Reshaping a nanobody against a bacterial fructose phosphotransferase

The target was protein-N(pi)-phosphohistidine--D-fructose phosphotransferase, or possibly a single domain of it, part of the system by which bacteria import and phosphorylate fructose. The site was a largely helical surface, bordered by strand and loop residues, on which nonpolar side chains lay among charged ones.

Target sequence: MKIVAVTACPTGIAHTYMAADVLTKTAHQLGIQIQVETQGAMGIENLLTPQDIARADIVLIASDIEVEQRGRFTGSKIHCVTIEEVLINPTAVIQRCQEL

The starting binder was a nanobody of 126 residues: EVQLVESGGGLVQPGGSLRLSCAASGRTSSIDIMAWYRQAPGKGRELVAGITNLGLTFYADSVKGRFTISRDNAKNTLYLQMNSLRPEDTAVYYCVAEELYYDEDEDSSLYVKEYWGQGTLVTVSS

In silico complex, binder last:
Amino acid sequence: MKIVAVTACPTGIAHTYMAADVLTKTAHQLGIQIQVETQGAMGIENLLTPQDIARADIVLIASDIEVEQRGRFTGSKIHCVTIEEVLINPTAVIQRCQEL
Amino acid sequence: EVQLVESGGGLVQPGGSLRLSCAASGRTSSIDIMAWYRQAPGKGRELVAGITNLGLTFYADSVKGRFTISRDNAKNTLYLQMNSLRPEDTAVYYCVAEELYYDEDEDSSLYVKEYWGQGTLVTVSS
Repeated sequence: MKIVAVTACPTGIAHTYMAADVLTKTAHQLGIQIQVETQGAMGIENLLTPQDIARADIVLIASDIEVEQRGRFTGSKIHCVTIEEVLINPTAVIQRCQEL
Repeated sequence: EVQLVESGGGLVQPGGSLRLSCAASGRTSSIDIMAWYRQAPGKGRELVAGITNLGLTFYADSVKGRFTISRDNAKNTLYLQMNSLRPEDTAVYYCVAEELYYDEDEDSSLYVKEYWGQGTLVTVSS
């Protein structure tokens, strides 16, 4: 299974980058391929390409705000969660992606 | 509480290198992310680089490839290795730590508490 994810948050630096870090680590521990784009204090990093999105089984949007360039995901299977949900229980977030 | 003390600032010529240190003490196990900010004379503070407690690093475009952030968990110390320094890197550099915590009772929001050092001056000049 391959997940592509976007993390974004308007407050502080920790929210966006911690969410990306815990998703990456948790997916790897579960044997799931993941790529995480961050839209945080440093702008957009690790931008998901059209090929990345097309090859993914699901798009995980982990954000408290509307993510930039959301039109890229039109037609994809999308799961939306808050940054809080990711930080509290990243395993449940990723397991839910596997069930959808 | 967390206390942060920066060191390693000084005068360096363009093209030179400098290593900043930030010693953290107190309740350091609660820190989720550490970062360096800088403030040039007459300008606002800008984020330079950061590192999460799990090791993810991020950098401002202006310093990518020249600066490296790292953390020594045994010493509770954050480092910034600055190479290929330019006059525009002249600033007071601040160490910052952020702690995330959740308060379900009031507004169900994820709060950020910030701790700041006093800063260390870096001057890049011939």

Residues are numbered sequentially along each chain, not by an antibody scheme. All structures and binding effects described here were computed, and experiments might show something different.

In the starting model, the binder's first complementarity-determining loop, CDR1, lay against target residues I13, A14 and M18. CDR2 covered the target's I13, Y17, M18, D21 and M42, while CDR3 reached its I13, A14, H15, M18 and L87. From the binder's framework, L47 and A60 met target M42, and K64 formed a salt bridge with target E45. Each variant was made from the best design so far, called the reference, and compared with it.

The L54N variant, altered in CDR2, was predicted to bind the target about as well as the reference. Leucine had rested against target D21, whereas asparagine hydrogen-bonded to it and also reached target K25. In this setting, the new bond may only have repaid the cost of stripping water from the polar groups. The reference stayed as it was.

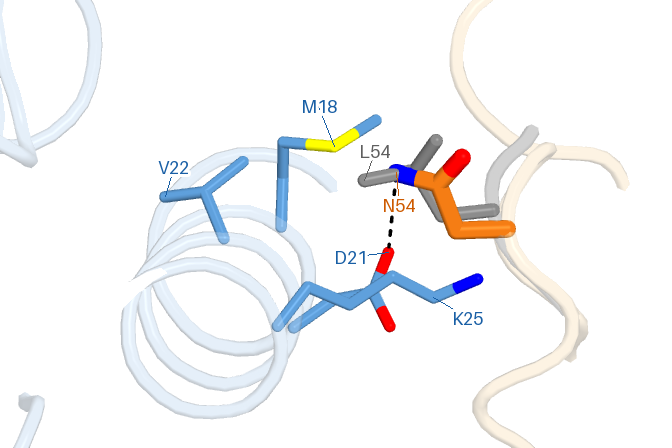
L54N beside target M18, D21, V22 and K25, with the old side chain gray, the new one orange and target residues blue. The close-ups each come from a single predicted structure, whose polar contacts are dashed; only those that persist from model to model count as bonds in the text.

With L100F and Y102S together in CDR3, the binder was expected to bind less strongly. L100 had fitted against target A14, H15 and M18, while Y102 only grazed target E84. The variant could not be placed reliably on the target and was set aside. The closer involvement of L100 made it the likelier source of trouble, but the two effects were not separated.

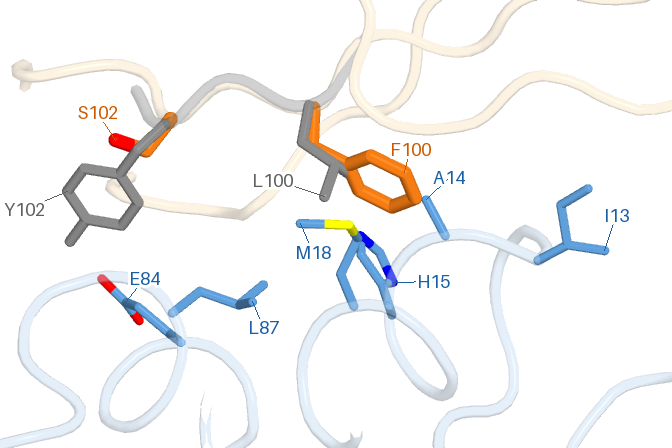
L100F and Y102S laid onto the reference pose, near target A14, H15, M18 and E84.

Where F58R was made in CDR2, predicted affinity slipped. The phenylalanine ring had lain against target I13, Y17 and M42, and no dependable pose emerged with arginine. A flexible, charged side chain was probably a poor substitute for a flat ring on this hydrophobic patch. F58 was retained.

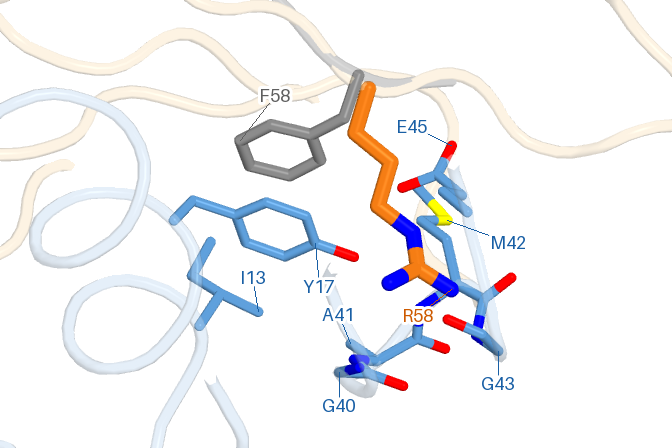
F58R laid onto the reference pose, near target I13, Y17, M42 and E45.

The change E98R, in CDR3, was computed to destabilize the complex. Glutamate had touched target I13 and hydrogen-bonded to the backbone of I13 and A14. A carboxylate can accept hydrogen bonds from backbone amides, while the longer, positive arginine side chain is a donor. That mismatch was a plausible cause, although the variant's pose was too uncertain to confirm it. The change was dropped.

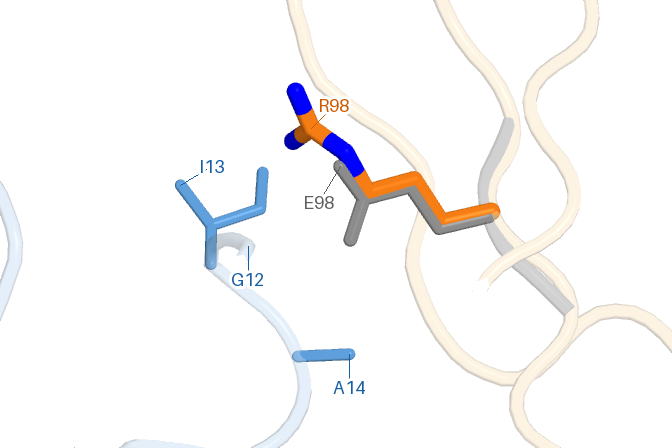
E98R laid onto the reference pose, near target G12, I13 and A14.

The N53P variant, altered in CDR2, was predicted to bind more avidly than the reference. Proline lay against target M18, as asparagine had, but its surroundings shifted. Binder I33 gained contact with M18, and binder L54 reached target K25 and formed a backbone hydrogen bond to target D21. In exchange, binder L56 eased away from D21, binder V112 left target H15, and binder E98 lost its hydrogen bond to target I13. Proline restricts the backbone, so it may have held the loop in a shape suited to the helix. This variant became the reference.

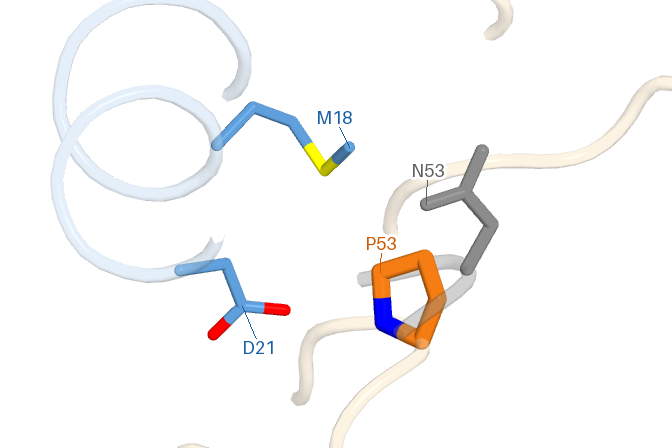
N53P beside target M18 and D21.

With F58V, the binder was expected to bind far less strongly. No trustworthy pose was found, and the change was rejected. Valine is hydrophobic but short and branched, and probably could not span target I13, Y17 and M42 as the ring had. Nonpolar character alone appeared insufficient here.

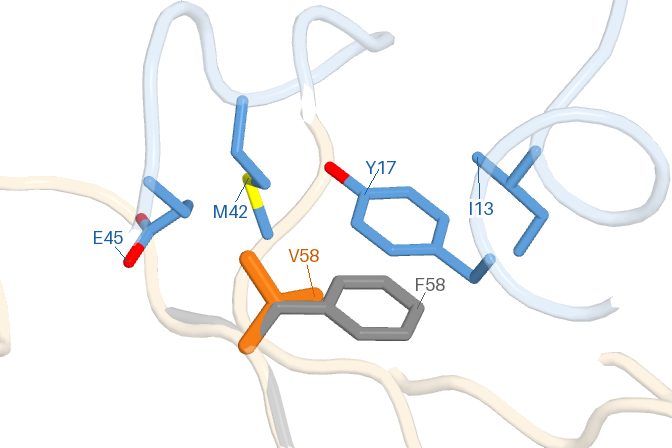
F58V laid onto the reference pose, near target I13, Y17, M42 and E45.

Where Y102R was made in CDR3, predicted affinity was preserved. In the current reference the tyrosine leaned on target I88, which arginine merely brushed. That packing seemed to be worth little, and the positive charge found no salt bridge with nearby target E84. The change was not carried forward.

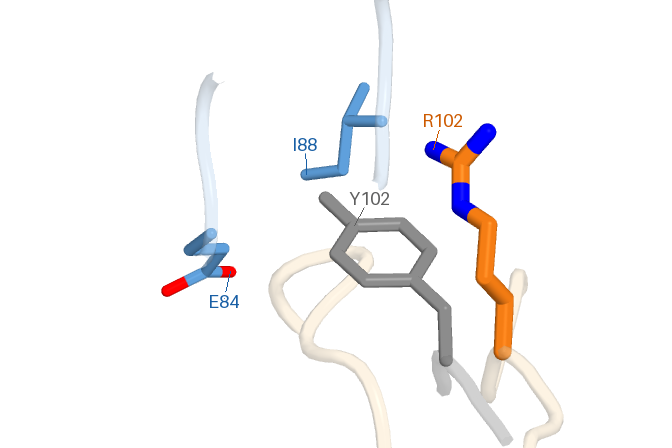
Y102R beside target E84 and I88.

The CDR3 change L100Y destabilized the modelled complex. Leucine had sat against target A14 and M18, whereas the tyrosine variant had no well-defined placement. A larger, rigid ring with a hydroxyl group may have fitted this nonpolar spot poorly, in keeping with the earlier variant containing L100F. Leucine stayed.

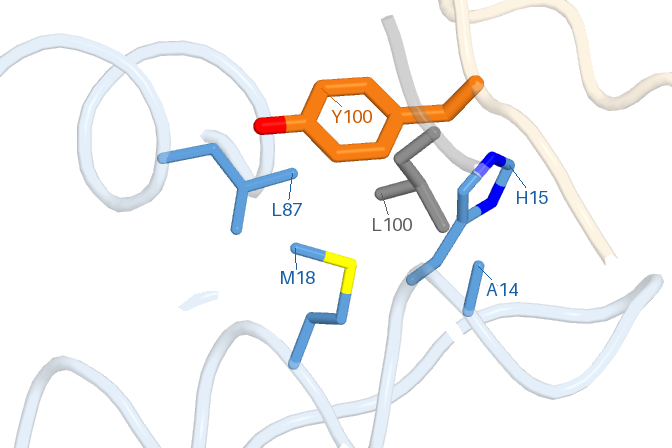
L100Y near target A14, H15, M18 and L87.

The variant combining A35R in CDR1 with F58M in CDR2 was predicted to bind far less avidly than the reference. A35 had only just reached target I13, while F58 had covered the patch formed by target I13, Y17 and M42. Arginine might have crowded that region, and methionine might have failed to replace the ring. The pose was unresolved and neither change was tested alone, so the loss could not be apportioned. Both were discarded.

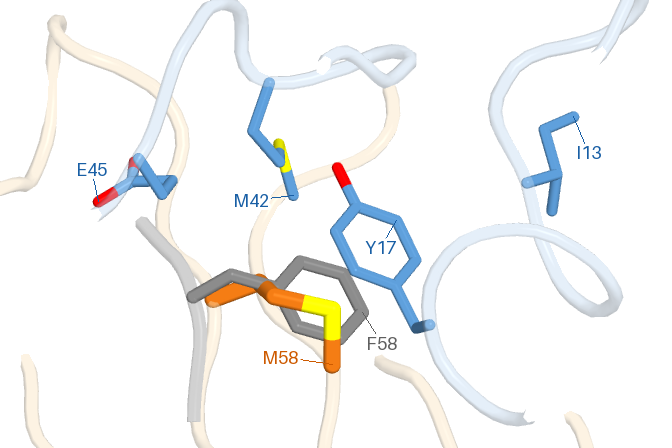
F58M near target I13, Y17, M42 and E45.

With L100K, the binder was expected to bind much less strongly. The model gave no reliable arrangement of the complex. Lysine would have brought a charge to the place where leucine met target A14 and M18, and neither offers a compensating charge, which could account for the large penalty. The reference was kept.

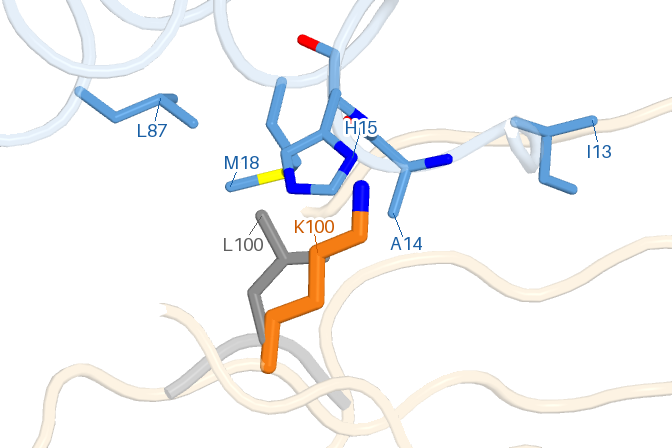
L100K laid onto the reference pose, near target A14, H15 and M18.

Where I33L was made in CDR1, computed affinity held steady. Isoleucine had nestled against target I13, A14 and M18, while leucine only skimmed A14, Y17 and M18. Meanwhile binder T52 gained contact with target M18, perhaps offsetting the looser fit of the differently branched side chain. I33 remained in the reference.

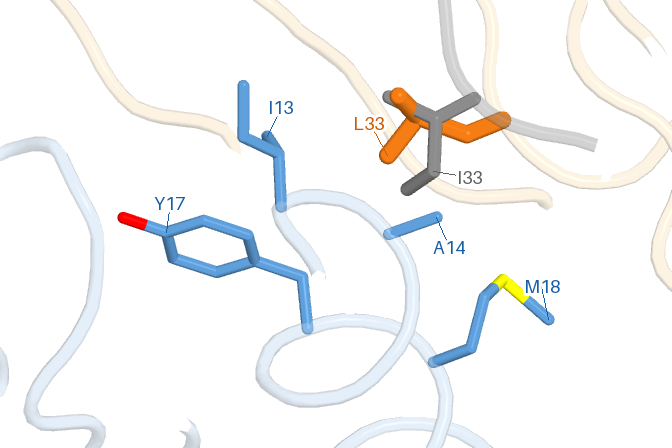
I33L beside target I13, A14, Y17 and M18.

The change S108G, in CDR3, left the predicted stability of the complex essentially unchanged. Serine and glycine each made only glancing contact with target E84, so removing the side chain apparently sacrificed little. The change was not adopted.

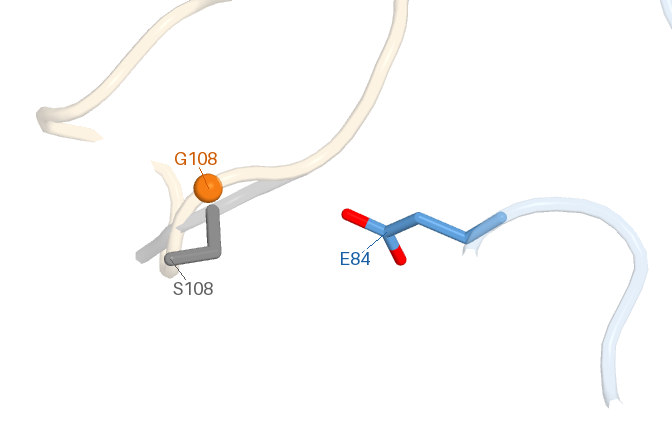
S108G beside target E84.

The L56N variant, altered in CDR2, was predicted to bind about as well as the reference. Leucine had made faint contact with target Y17, A20 and D21, and asparagine replaced this with a hydrogen bond to D21. The trade seemed to be an even one, possibly because water competes well for such polar groups. The reference did not change.

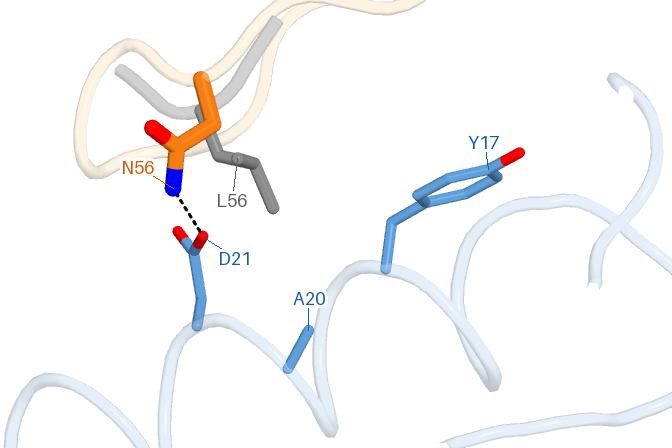
L56N beside target Y17, A20 and D21.

With L110G in CDR3, the binder was expected to hold the target less strongly. Leucine had pressed against target E84 and L87, whereas glycine kept no consistent contact. The lost packing probably mattered, and glycine may also have made the loop more mobile. L110 was retained.

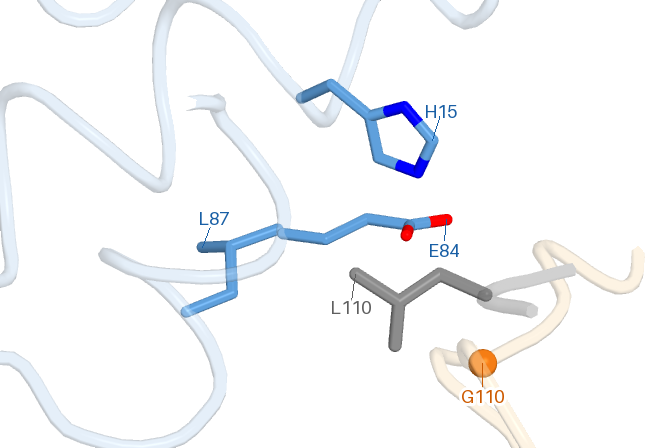
L110G near target H15, E84 and L87.

Where F58V and Y59V were made together in CDR2, predicted affinity fell sharply. Y59 had only brushed target M42 and E45, beside the much closer packing of F58, and the variant yielded no convincing pose. F58V alone had already produced a large loss, so it could explain this result without any added harm from Y59V. Neither was kept.

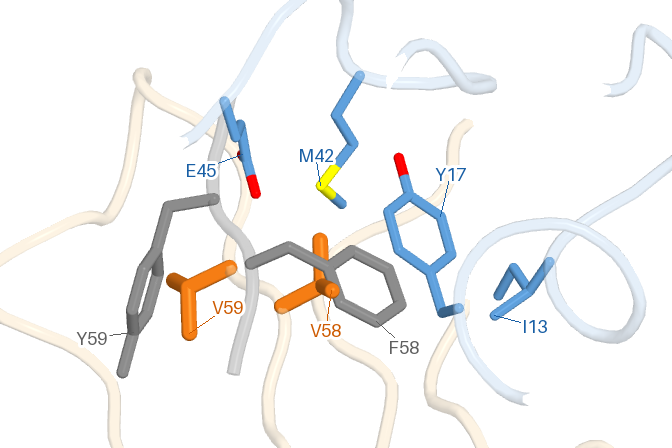
F58V and Y59V near target I13, Y17, M42 and E45.

The paired CDR3 changes Y102D and S108E left the modelled complex about as stable as before. Aspartate gave up the tyrosine's contact with target I88, and glutamate lightly touched target E84 and I88. Tolerance of added negative charge near an acidic target residue suggested that both positions were peripheral and largely exposed to water. The pair was not carried forward.

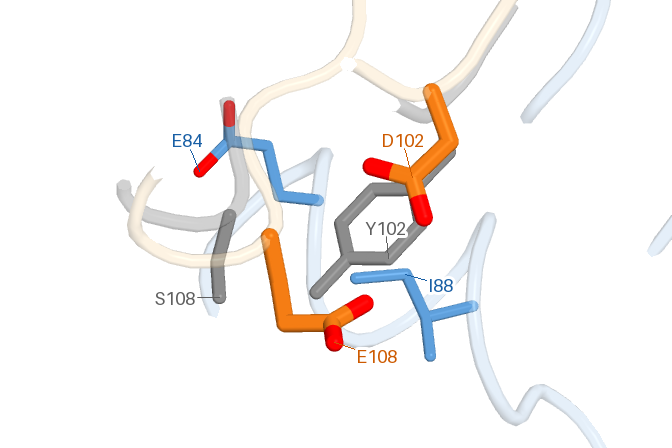
Y102D and S108E near target E84 and I88.

The variant combining L56W and Y59K in CDR2 was predicted to bind more avidly than the reference. Where leucine had scarcely reached target Y17, A20 and D21, tryptophan lay firmly against them and extended to the target's strand residues V36 and T38. Binder T52 also gained contact with target M18. Lysine at position 59, like tyrosine, only grazed target M42 and E45. The contacts pointed to the broad indole ring filling underused space, although its contribution was not isolated from that of Y59K. Both changes entered the reference.

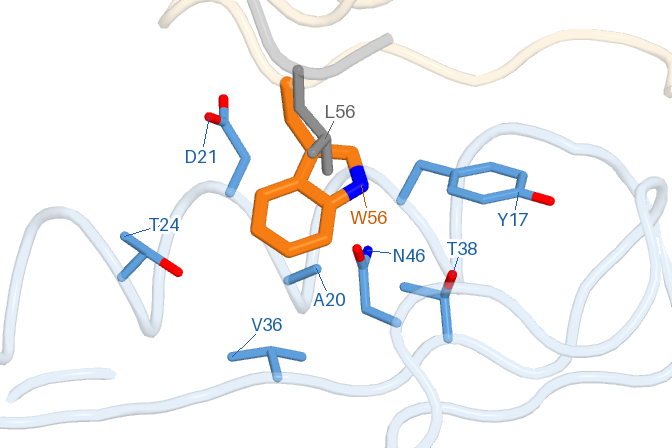
L56W beside target Y17, A20, D21, V36 and T38.

The change L54N, made on this new reference, was computed to stabilize the complex. Asparagine preserved the backbone hydrogen bond to target D21 and the packing against D21 and K25, and added a side-chain hydrogen bond to D21. The same change had been neutral in the starting design. With P53, W56 and K59 present, the binder's loop may have presented the amide more favorably, an example of how the value of a change can depend on its neighbors. N54 was kept.

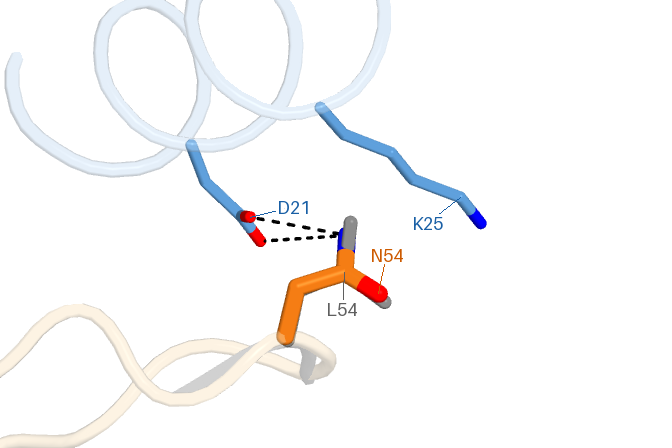
L54N beside target D21 and K25.

The best design overall thus carried N53P, L54N, L56W and Y59K, all in CDR2. It was predicted to bind far better than the starting nanobody, although its interface was modelled with only moderate confidence.

Final sequence: EVQLVESGGGLVQPGGSLRLSCAASGRTSSIDIMAWYRQAPGKGRELVAGITPNGWTFKADSVKGRFTISRDNAKNTLYLQMNSLRPEDTAVYYCVAEELYYDEDEDSSLYVKEYWGQGTLVTVSS

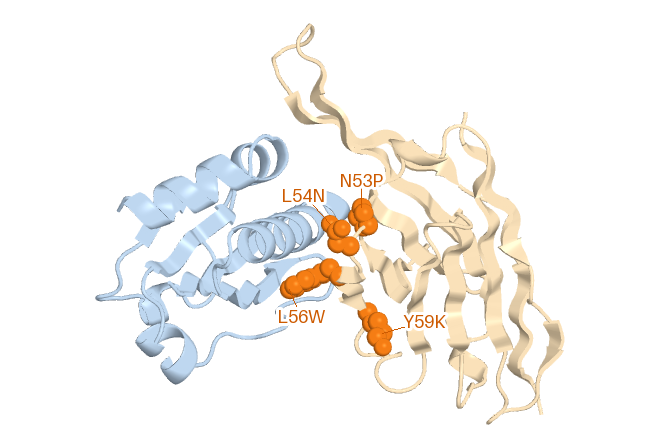
The final complex, with the target pale blue, the binder pale orange and the side chains that differ from the start as orange spheres.

Taken together, the predictions favored a binder that covered the target's nonpolar surface closely and supplied hydrogen bonds to target D21. CDR2 carried much of this interface. The preferred arrangement had phenylalanine at binder position 58 against target I13, Y17 and M42, proline at 53 against target M18, and neutral hydrogen-bond donors, T52 and N54, facing target D21. It also had a large aromatic side chain at 56 reaching target V36 and T38, tested only alongside K59. In CDR3, leucine was favored at 100, against target M18, and at 110, against target E84 and L87. Binder D32, I33, L47 and A60 supplied further packing, and K64 retained its salt bridge.

The predictions argued against arginine or valine at binder position 58, a bulky ring or a positive charge at 100, and removal of the side chain at 110. They also disfavored A35R paired with F58M, and charge reversal at 98, even though E98 was no longer among the main contacts in the final model. Positions 102 and 108 accepted quite different side chains without benefit, whereas the predicted gains came from fitting CDR2 to the target helix bearing Y17, M18 and D21.